Student: The target is Enhancer of rudimentary homolog, from Sporadotrichida: MNSSVQDRKIAAESNKGHTILLLQFTPDDNSRTFLDYDDIYKCVDGLCQLYEQKLKVSNPGQNEVQYDVNALFQYLDSLKDLGCLVYNANIKGYEPKSREWIKGQIYNSLKGQATQ

The starting nanobody, numbered sequentially along its chain, is: QVQLQESGGGLVQAGGSLRLSCAASGGSIWNRVMAWFRQAPGKAREFAAGISRFSGETDYEDSVKGRFTISRDNAKNTMYLQMNSLKPEDTAVYYCAARRARQSGLTTDPSSYAYWGKGTQVTVSS

Co-folded model of the target and the binder:
């Protein structure tokens, strides 16, 4: 049977680490929330969608918003609080990660897409 | 909005290699799902390869797996398709395509892609 395919799927899911995003939009404590994602990459996609929704509200009348990575980082810095918990199977628990760690993952993911 | 321009097509012998480029202007591709589609004479435009917007996760049509590699250089705002071990069946017009930034799903459905290049001809001779 295809145990090596199952092993790669299991390893890929382990390496993706379930991610709990913790954020506070404003100084008001009622703006605290959390969202969960299968991995940090889906978490980053979720953060981009939050920013894209903000831009859509701010720029009515266009089908689509445009922004660069620096604008995204400025948005992330504008959040009163931002961090995440990433599951680590080796310790069977979640490791806290900072806003700067999240920004690093975004940067590294974008650079890692090129073959050169 | 974003404008896509393919290059790198041409005539190549079976077994050969080509690298297609898709240069984007008027908008960034770093936050978009991107794909290559191809259209052989008399056939519908069909998915060949795609890349997700952040994870870099890729998907390939079965007949090109192991021979084609999609990649994206976000600093150059350019997507590539490396095509190795080309076969006459790979003869087609190749199109690069992009989803809108807010649309994050990787999909093989051409109607899900908002922006398209004009296409580049790839011809593989026996």

Tutor: All structures and binding outcomes here are computed rather than measured.

Student: What does S55I do in the nanobody's CDR2?

Tutor: It is predicted to impair binding severely. Ser55 rests against the target's Tyr41, but with isoleucine the complex cannot be modelled reliably. A bulkier, branched side chain may not fit there. The starting design remains the baseline.

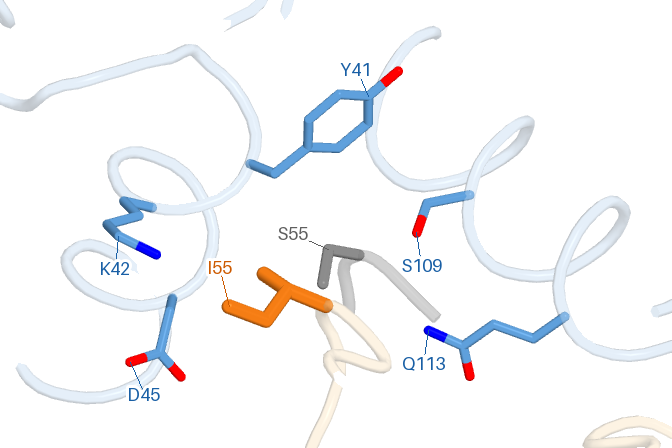
S55I near target Tyr41, with the old side chain gray, the new one orange and target residues blue. Each close-up shows one of several predicted models, with close polar atoms joined by dashes; the text goes by what most predictions agree on, which may be fewer bonds.

Student: How about G56F in CDR2, with R102Q and T107S in CDR3?

Tutor: This step is predicted to improve binding and becomes the baseline. Where Gly56 only grazes the target's Gln113, phenylalanine reaches Tyr41, Val44 and Ser109. Gln102 removes a positive charge near the target's Lys56, keeps contact with Glu52 and hydrogen-bonds to the Val65 backbone. Position 107 stays off the interface. No single substitution can take the credit yet.

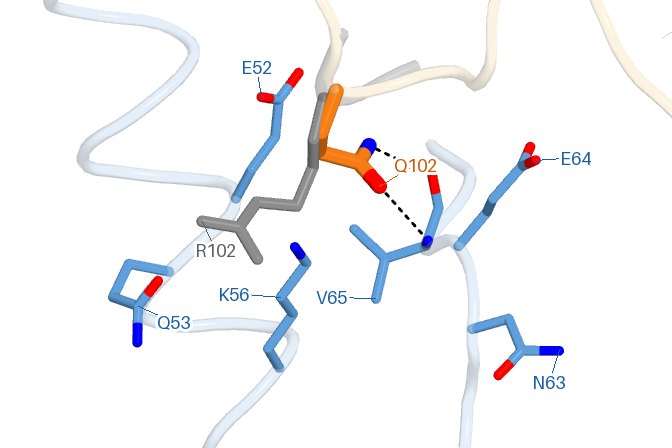
R102Q beside target Glu52, Lys56 and Val65.

Student: And W30F in CDR1, together with E57D and Q102D?

Tutor: Binding is predicted to be impaired, so the baseline stands. Phe30 keeps tryptophan's contacts with the target's Tyr67, Asp68, Val69 and Leu110, but lacks the ring NH to hydrogen-bond with the Tyr67 backbone. Shortening Glu57 loses a salt bridge to the target's Lys42, while Asp102 gains one to Lys56. The losses seem to outweigh that gain.

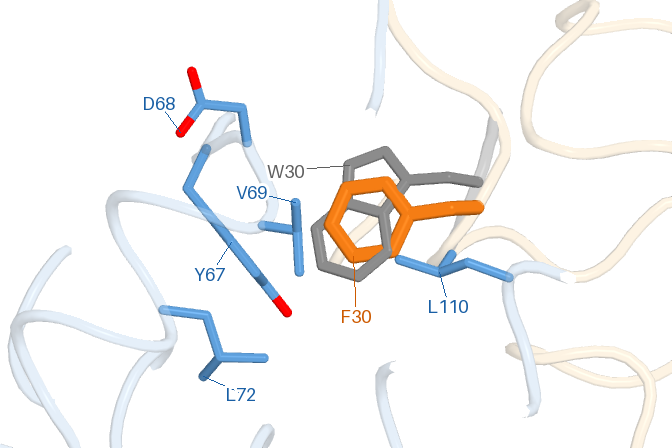
W30F among target Tyr67, Val69 and Leu110.

Student: What happens with A101E in CDR3?

Tutor: It too is predicted to impair binding. Glutamate keeps alanine's backbone hydrogen bond to the target's Glu64 and adds contact with Val65, but brings a negative charge close to Glu52. Repulsion is a plausible cause, and the neighboring binder Gln102 also loses its hydrogen bond to Val65.

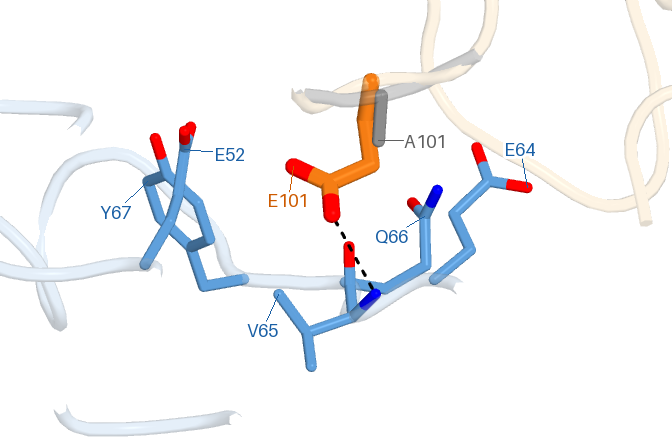
A101E near target Glu52, Glu64 and Val65.

Student: Suppose Q102R restores the original arginine.

Tutor: The prediction is a large impairment of binding, with no dependable placement of the nanobody. Glutamine lies comfortably against the target's Glu52 and Lys56, whereas arginine is probably repelled by that lysine. This reversal suggests that R102Q contributes to the earlier gain.

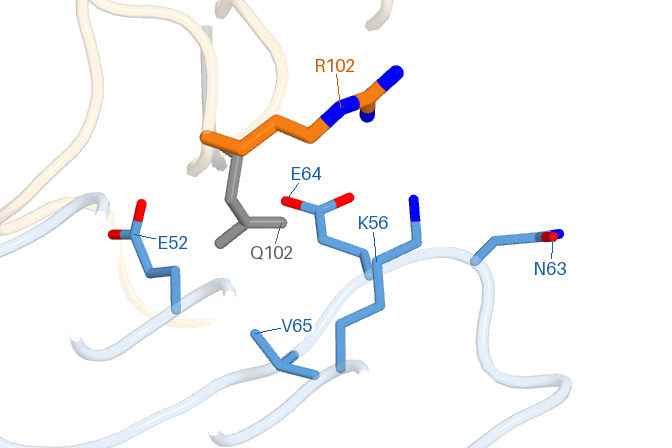
Q102R with target Glu52 and Lys56.

Student: How does lysine compare, in Q102K?

Tutor: It is predicted to impair binding, though less than arginine. Lys102 only brushes the target's Glu52, giving up glutamine's contacts with Lys56 and the Val65 backbone. Both results suggest that positive charge is unwelcome here, despite the nearby glutamate.

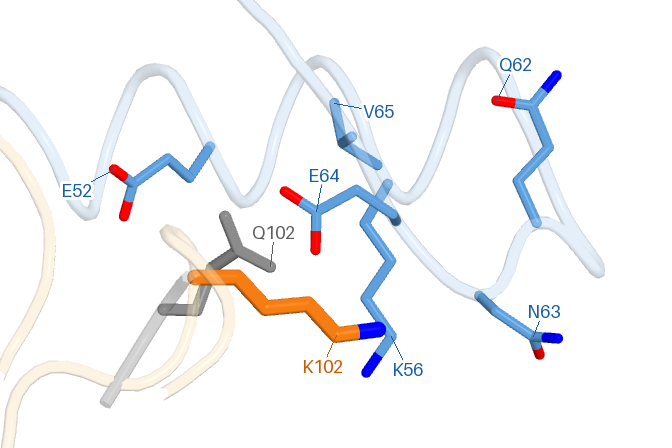
Q102K with target Glu52, Lys56 and Val65.

Student: What about combining W30F, R99P and Q102G?

Tutor: Together they are predicted to impair binding. Phe30 again lacks the hydrogen bond to the target's Tyr67, and Gly102 has no side chain to reach Lys56. CDR3 position 99 makes no lasting contact either way, though proline could reshape the loop, and the binder's Arg100 loses its salt bridge to Glu64. These effects cannot be separated.

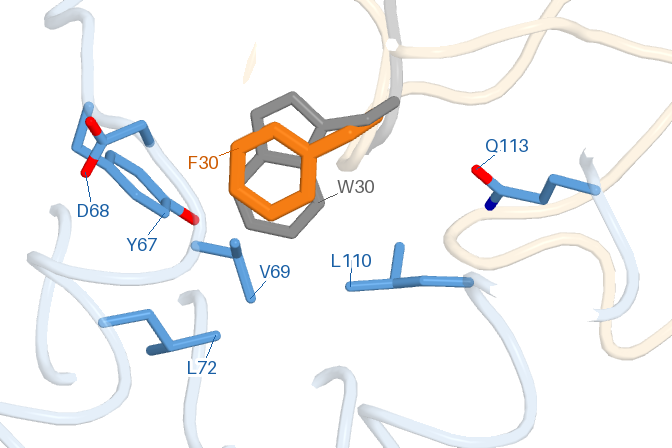
W30F beside target Tyr67, Asp68, Val69 and Leu110.

Student: Does F56Y make a difference?

Tutor: Predicted binding is essentially unchanged, and the baseline keeps Phe56. Tyrosine meets the same target residues, Tyr41, Val44 and Ser109, and its hydroxyl finds no evident hydrogen-bond partner.

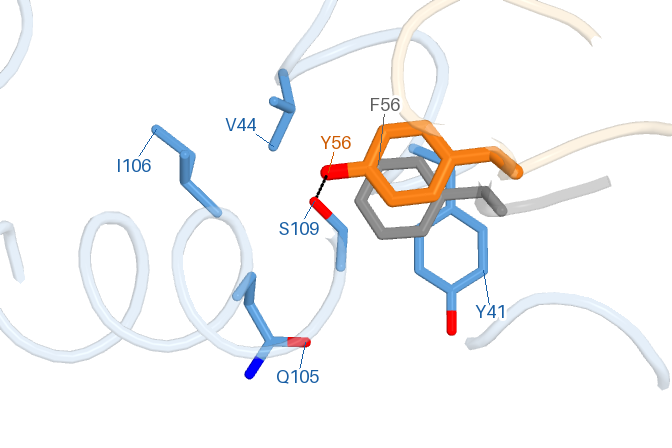
F56Y next to target Tyr41, Val44 and Ser109.

Student: What comes of A101L, Q102D and G105D, all in CDR3?

Tutor: They are predicted to improve binding, and all three enter the baseline. Leu101 keeps the backbone hydrogen bond to the target's Glu64 and extends to Gln66, without the charge glutamate brings. Asp102 trades glutamine's contacts for a salt bridge with Lys56. Asp105 pairs with the target's Lys42, where glycine has no regular contact. Matching acids to these lysines plausibly helps, but Asp102 also appears in an earlier setback, and nothing isolates its share.

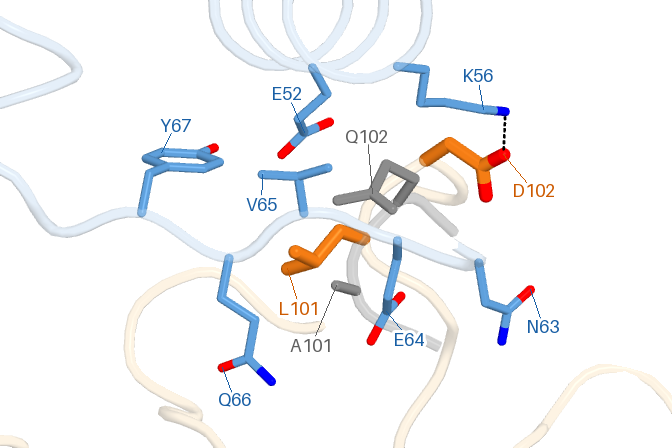
Q102D and A101L near target Lys56, Glu64 and Gln66.

Student: And if F56G returns that position to glycine?

Tutor: Binding is predicted to improve, making this the new baseline. The ring's contacts with the target's Tyr41, Val44 and Ser109 vanish, and Gly56 merely skims Gln113 and Gln116. However, the binder's Arg53 regains a salt bridge with Asp45 that the previous step loses. Trp30 now reaches Leu72, although its hydrogen bond to Tyr67 goes. Glycine may let CDR2 settle better, and a substitution that arrives in a successful group need not be helpful itself.

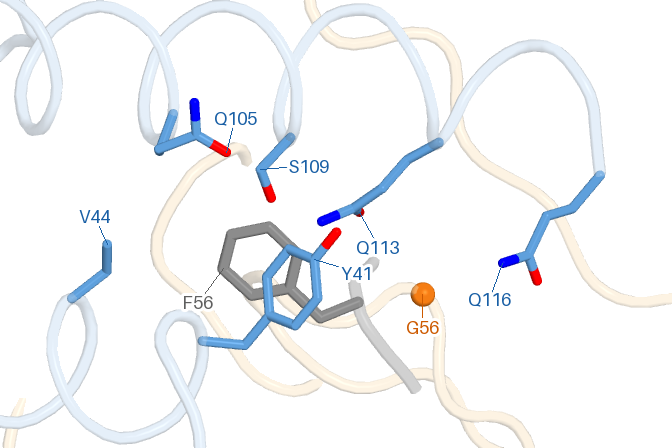
F56G near target Tyr41, Val44, Ser109 and Gln113.

Student: What is the effect of N31F in CDR1?

Tutor: It is predicted to impair binding sharply. Asn31 hydrogen-bonds to the target's Tyr67, whereas phenylalanine cannot and makes no sustained contact. The nanobody shifts, and its Trp30 leaves Val69 and Leu72. The small polar side chain probably helps hold the loop in position.

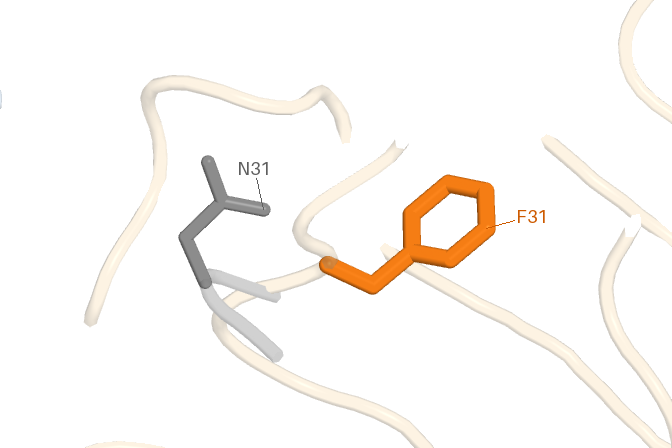
N31F, with the old binder laid onto the new pose and no target residue close enough to draw.

Student: How does E57D fare alone?

Tutor: Binding is predicted to stay about the same, so Glu57 remains. In this baseline it has no persistent target contact, and aspartate only grazes the target's Lys16. Unlike in the earlier baseline, there is no salt bridge to lose.

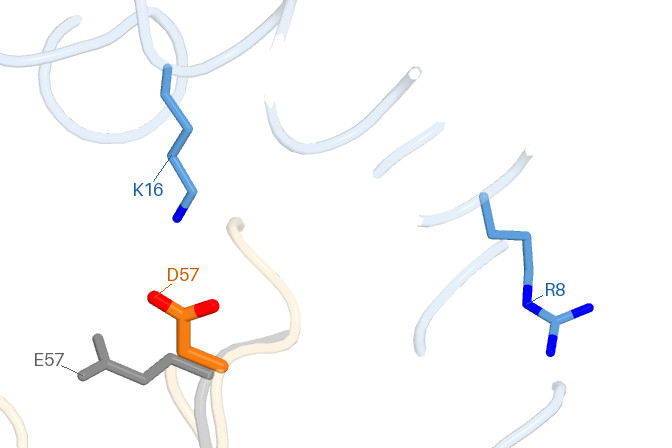
E57D with target Arg8 and Lys16.

Student: What about W30F with L101A and D102L?

Tutor: That combination is predicted to impair binding greatly. The smaller Phe30 falls short of the target's Leu72. Ala101 loses leucine's contact with Tyr67 and the backbone hydrogen bond to Glu64. Leu102 lies against Glu52 and Gln53 but cannot form the salt bridge with Lys56. Every step containing W30F fares worse, though it never comes alone.

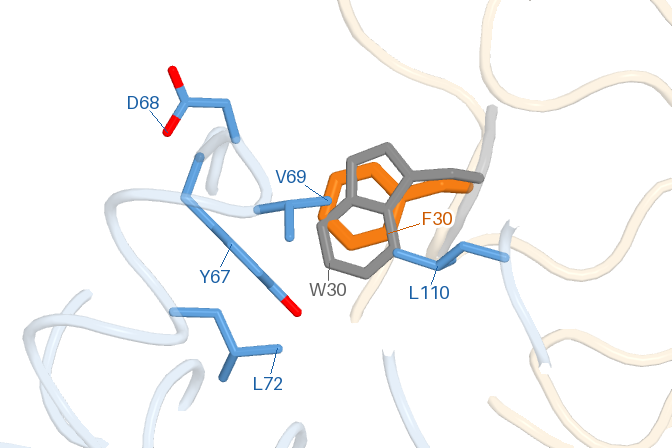
W30F with target Tyr67, Val69, Leu72 and Leu110.

Student: How do W30A, R53Y and R100Y work out?

Tutor: A severe impairment of binding is predicted, and no trustworthy arrangement of the complex emerges. Alanine cannot cover the surface Trp30 occupies, and tyrosine cannot reproduce Arg53's salt bridges with the target's Asp45 and Glu52. Arg100, which leans on the target's Asn63, changes too. The first two losses look the likelier causes, but that is an inference.

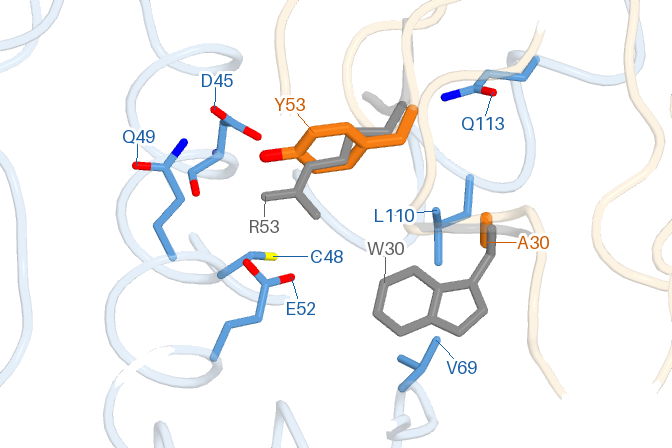
R53Y and W30A, with the variant laid onto the earlier design's pose, near target Asp45, Glu52, Val69 and Leu110.

Student: What does F54Y do in CDR2?

Tutor: It is predicted to impair binding. Tyrosine keeps phenylalanine's contacts with the target's Val44, Asp45 and Cys48 and its backbone hydrogen bond to Ser109, even adding Leu110 and Gln113. The contacts therefore do not explain the result. Burying a polar hydroxyl might carry a cost.

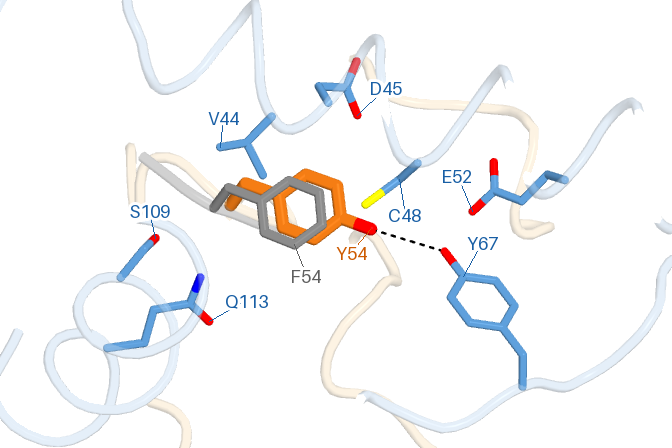
F54Y among target Val44, Asp45, Cys48 and Ser109.

Student: And R32K in CDR1, with E57Q and R100L?

Tutor: Predicted binding is strongly impaired. Lys32 preserves the salt bridge with the target's Glu64, and position 57 stays out of contact. Leu100 loses arginine's contact with Asn63 and hardly reaches Glu64. Elsewhere, the binder's Asn31 loses its hydrogen bond to Tyr67 and Trp30 leaves Leu72. The arginines may help organize these loops, but neither is changed alone.

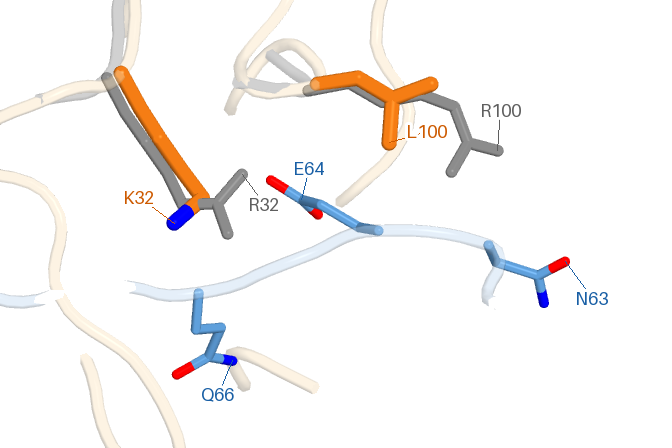
R100L and R32K near target Asn63, Glu64 and Gln66.

Student: Which design comes out best overall?

Tutor: The baseline reached with F56G, which is predicted to bind far better than the start and has a confidently modelled interface. It carries A101L, R102D, G105D and T107S: QVQLQESGGGLVQAGGSLRLSCAASGGSIWNRVMAWFRQAPGKAREFAAGISRFSGETDYEDSVKGRFTISRDNAKNTMYLQMNSLKPEDTAVYYCAARRLDQSDLSTDPSSYAYWGKGTQVTVSS

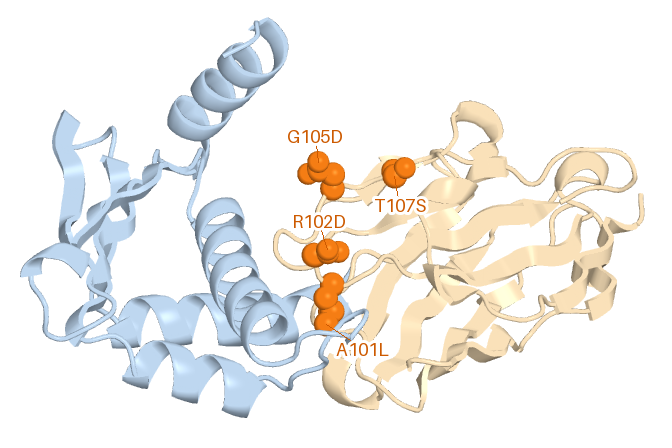
The final complex, with the target pale blue, the binder pale orange and side chains that differ from the start as orange spheres.

Student: So what does this target want from a binder?

Tutor: The predictions favor a large aromatic at binder position 30, with tryptophan spanning the target's Tyr67, Val69, Leu72 and Leu110, and a hydrogen-bonding asparagine beside it at 31. In CDR2, they favor Arg53 pairing with the target's Asp45 and Glu52, Phe54 against Val44 and Cys48, and small residues at 55 and 56. The framework helps too, with Arg72 and Asn74 hydrogen-bonding to the target's Gln113 and Leu110 backbone.

The target's Glu64 is held by the binder's Arg32, Tyr115 and the backbone of Leu101, with Arg100 alongside at Asn63. The binder's Ser104 hydrogen-bonds to Asp45 and Gln49. Position 102 suits a neutral polar or acidic side chain facing the target's Lys56. Asp105 and Ser107 are less certain, since neither is varied alone and Asp105's salt bridge is not among the final contacts.

The predictions disfavor positive charge at binder position 102, glutamate at 101, phenylalanine at 31, tyrosine at 54, isoleucine at 55 and, probably, a smaller residue at 30. Added contacts alone do not ensure better predicted binding, as positions 54 and 56 show.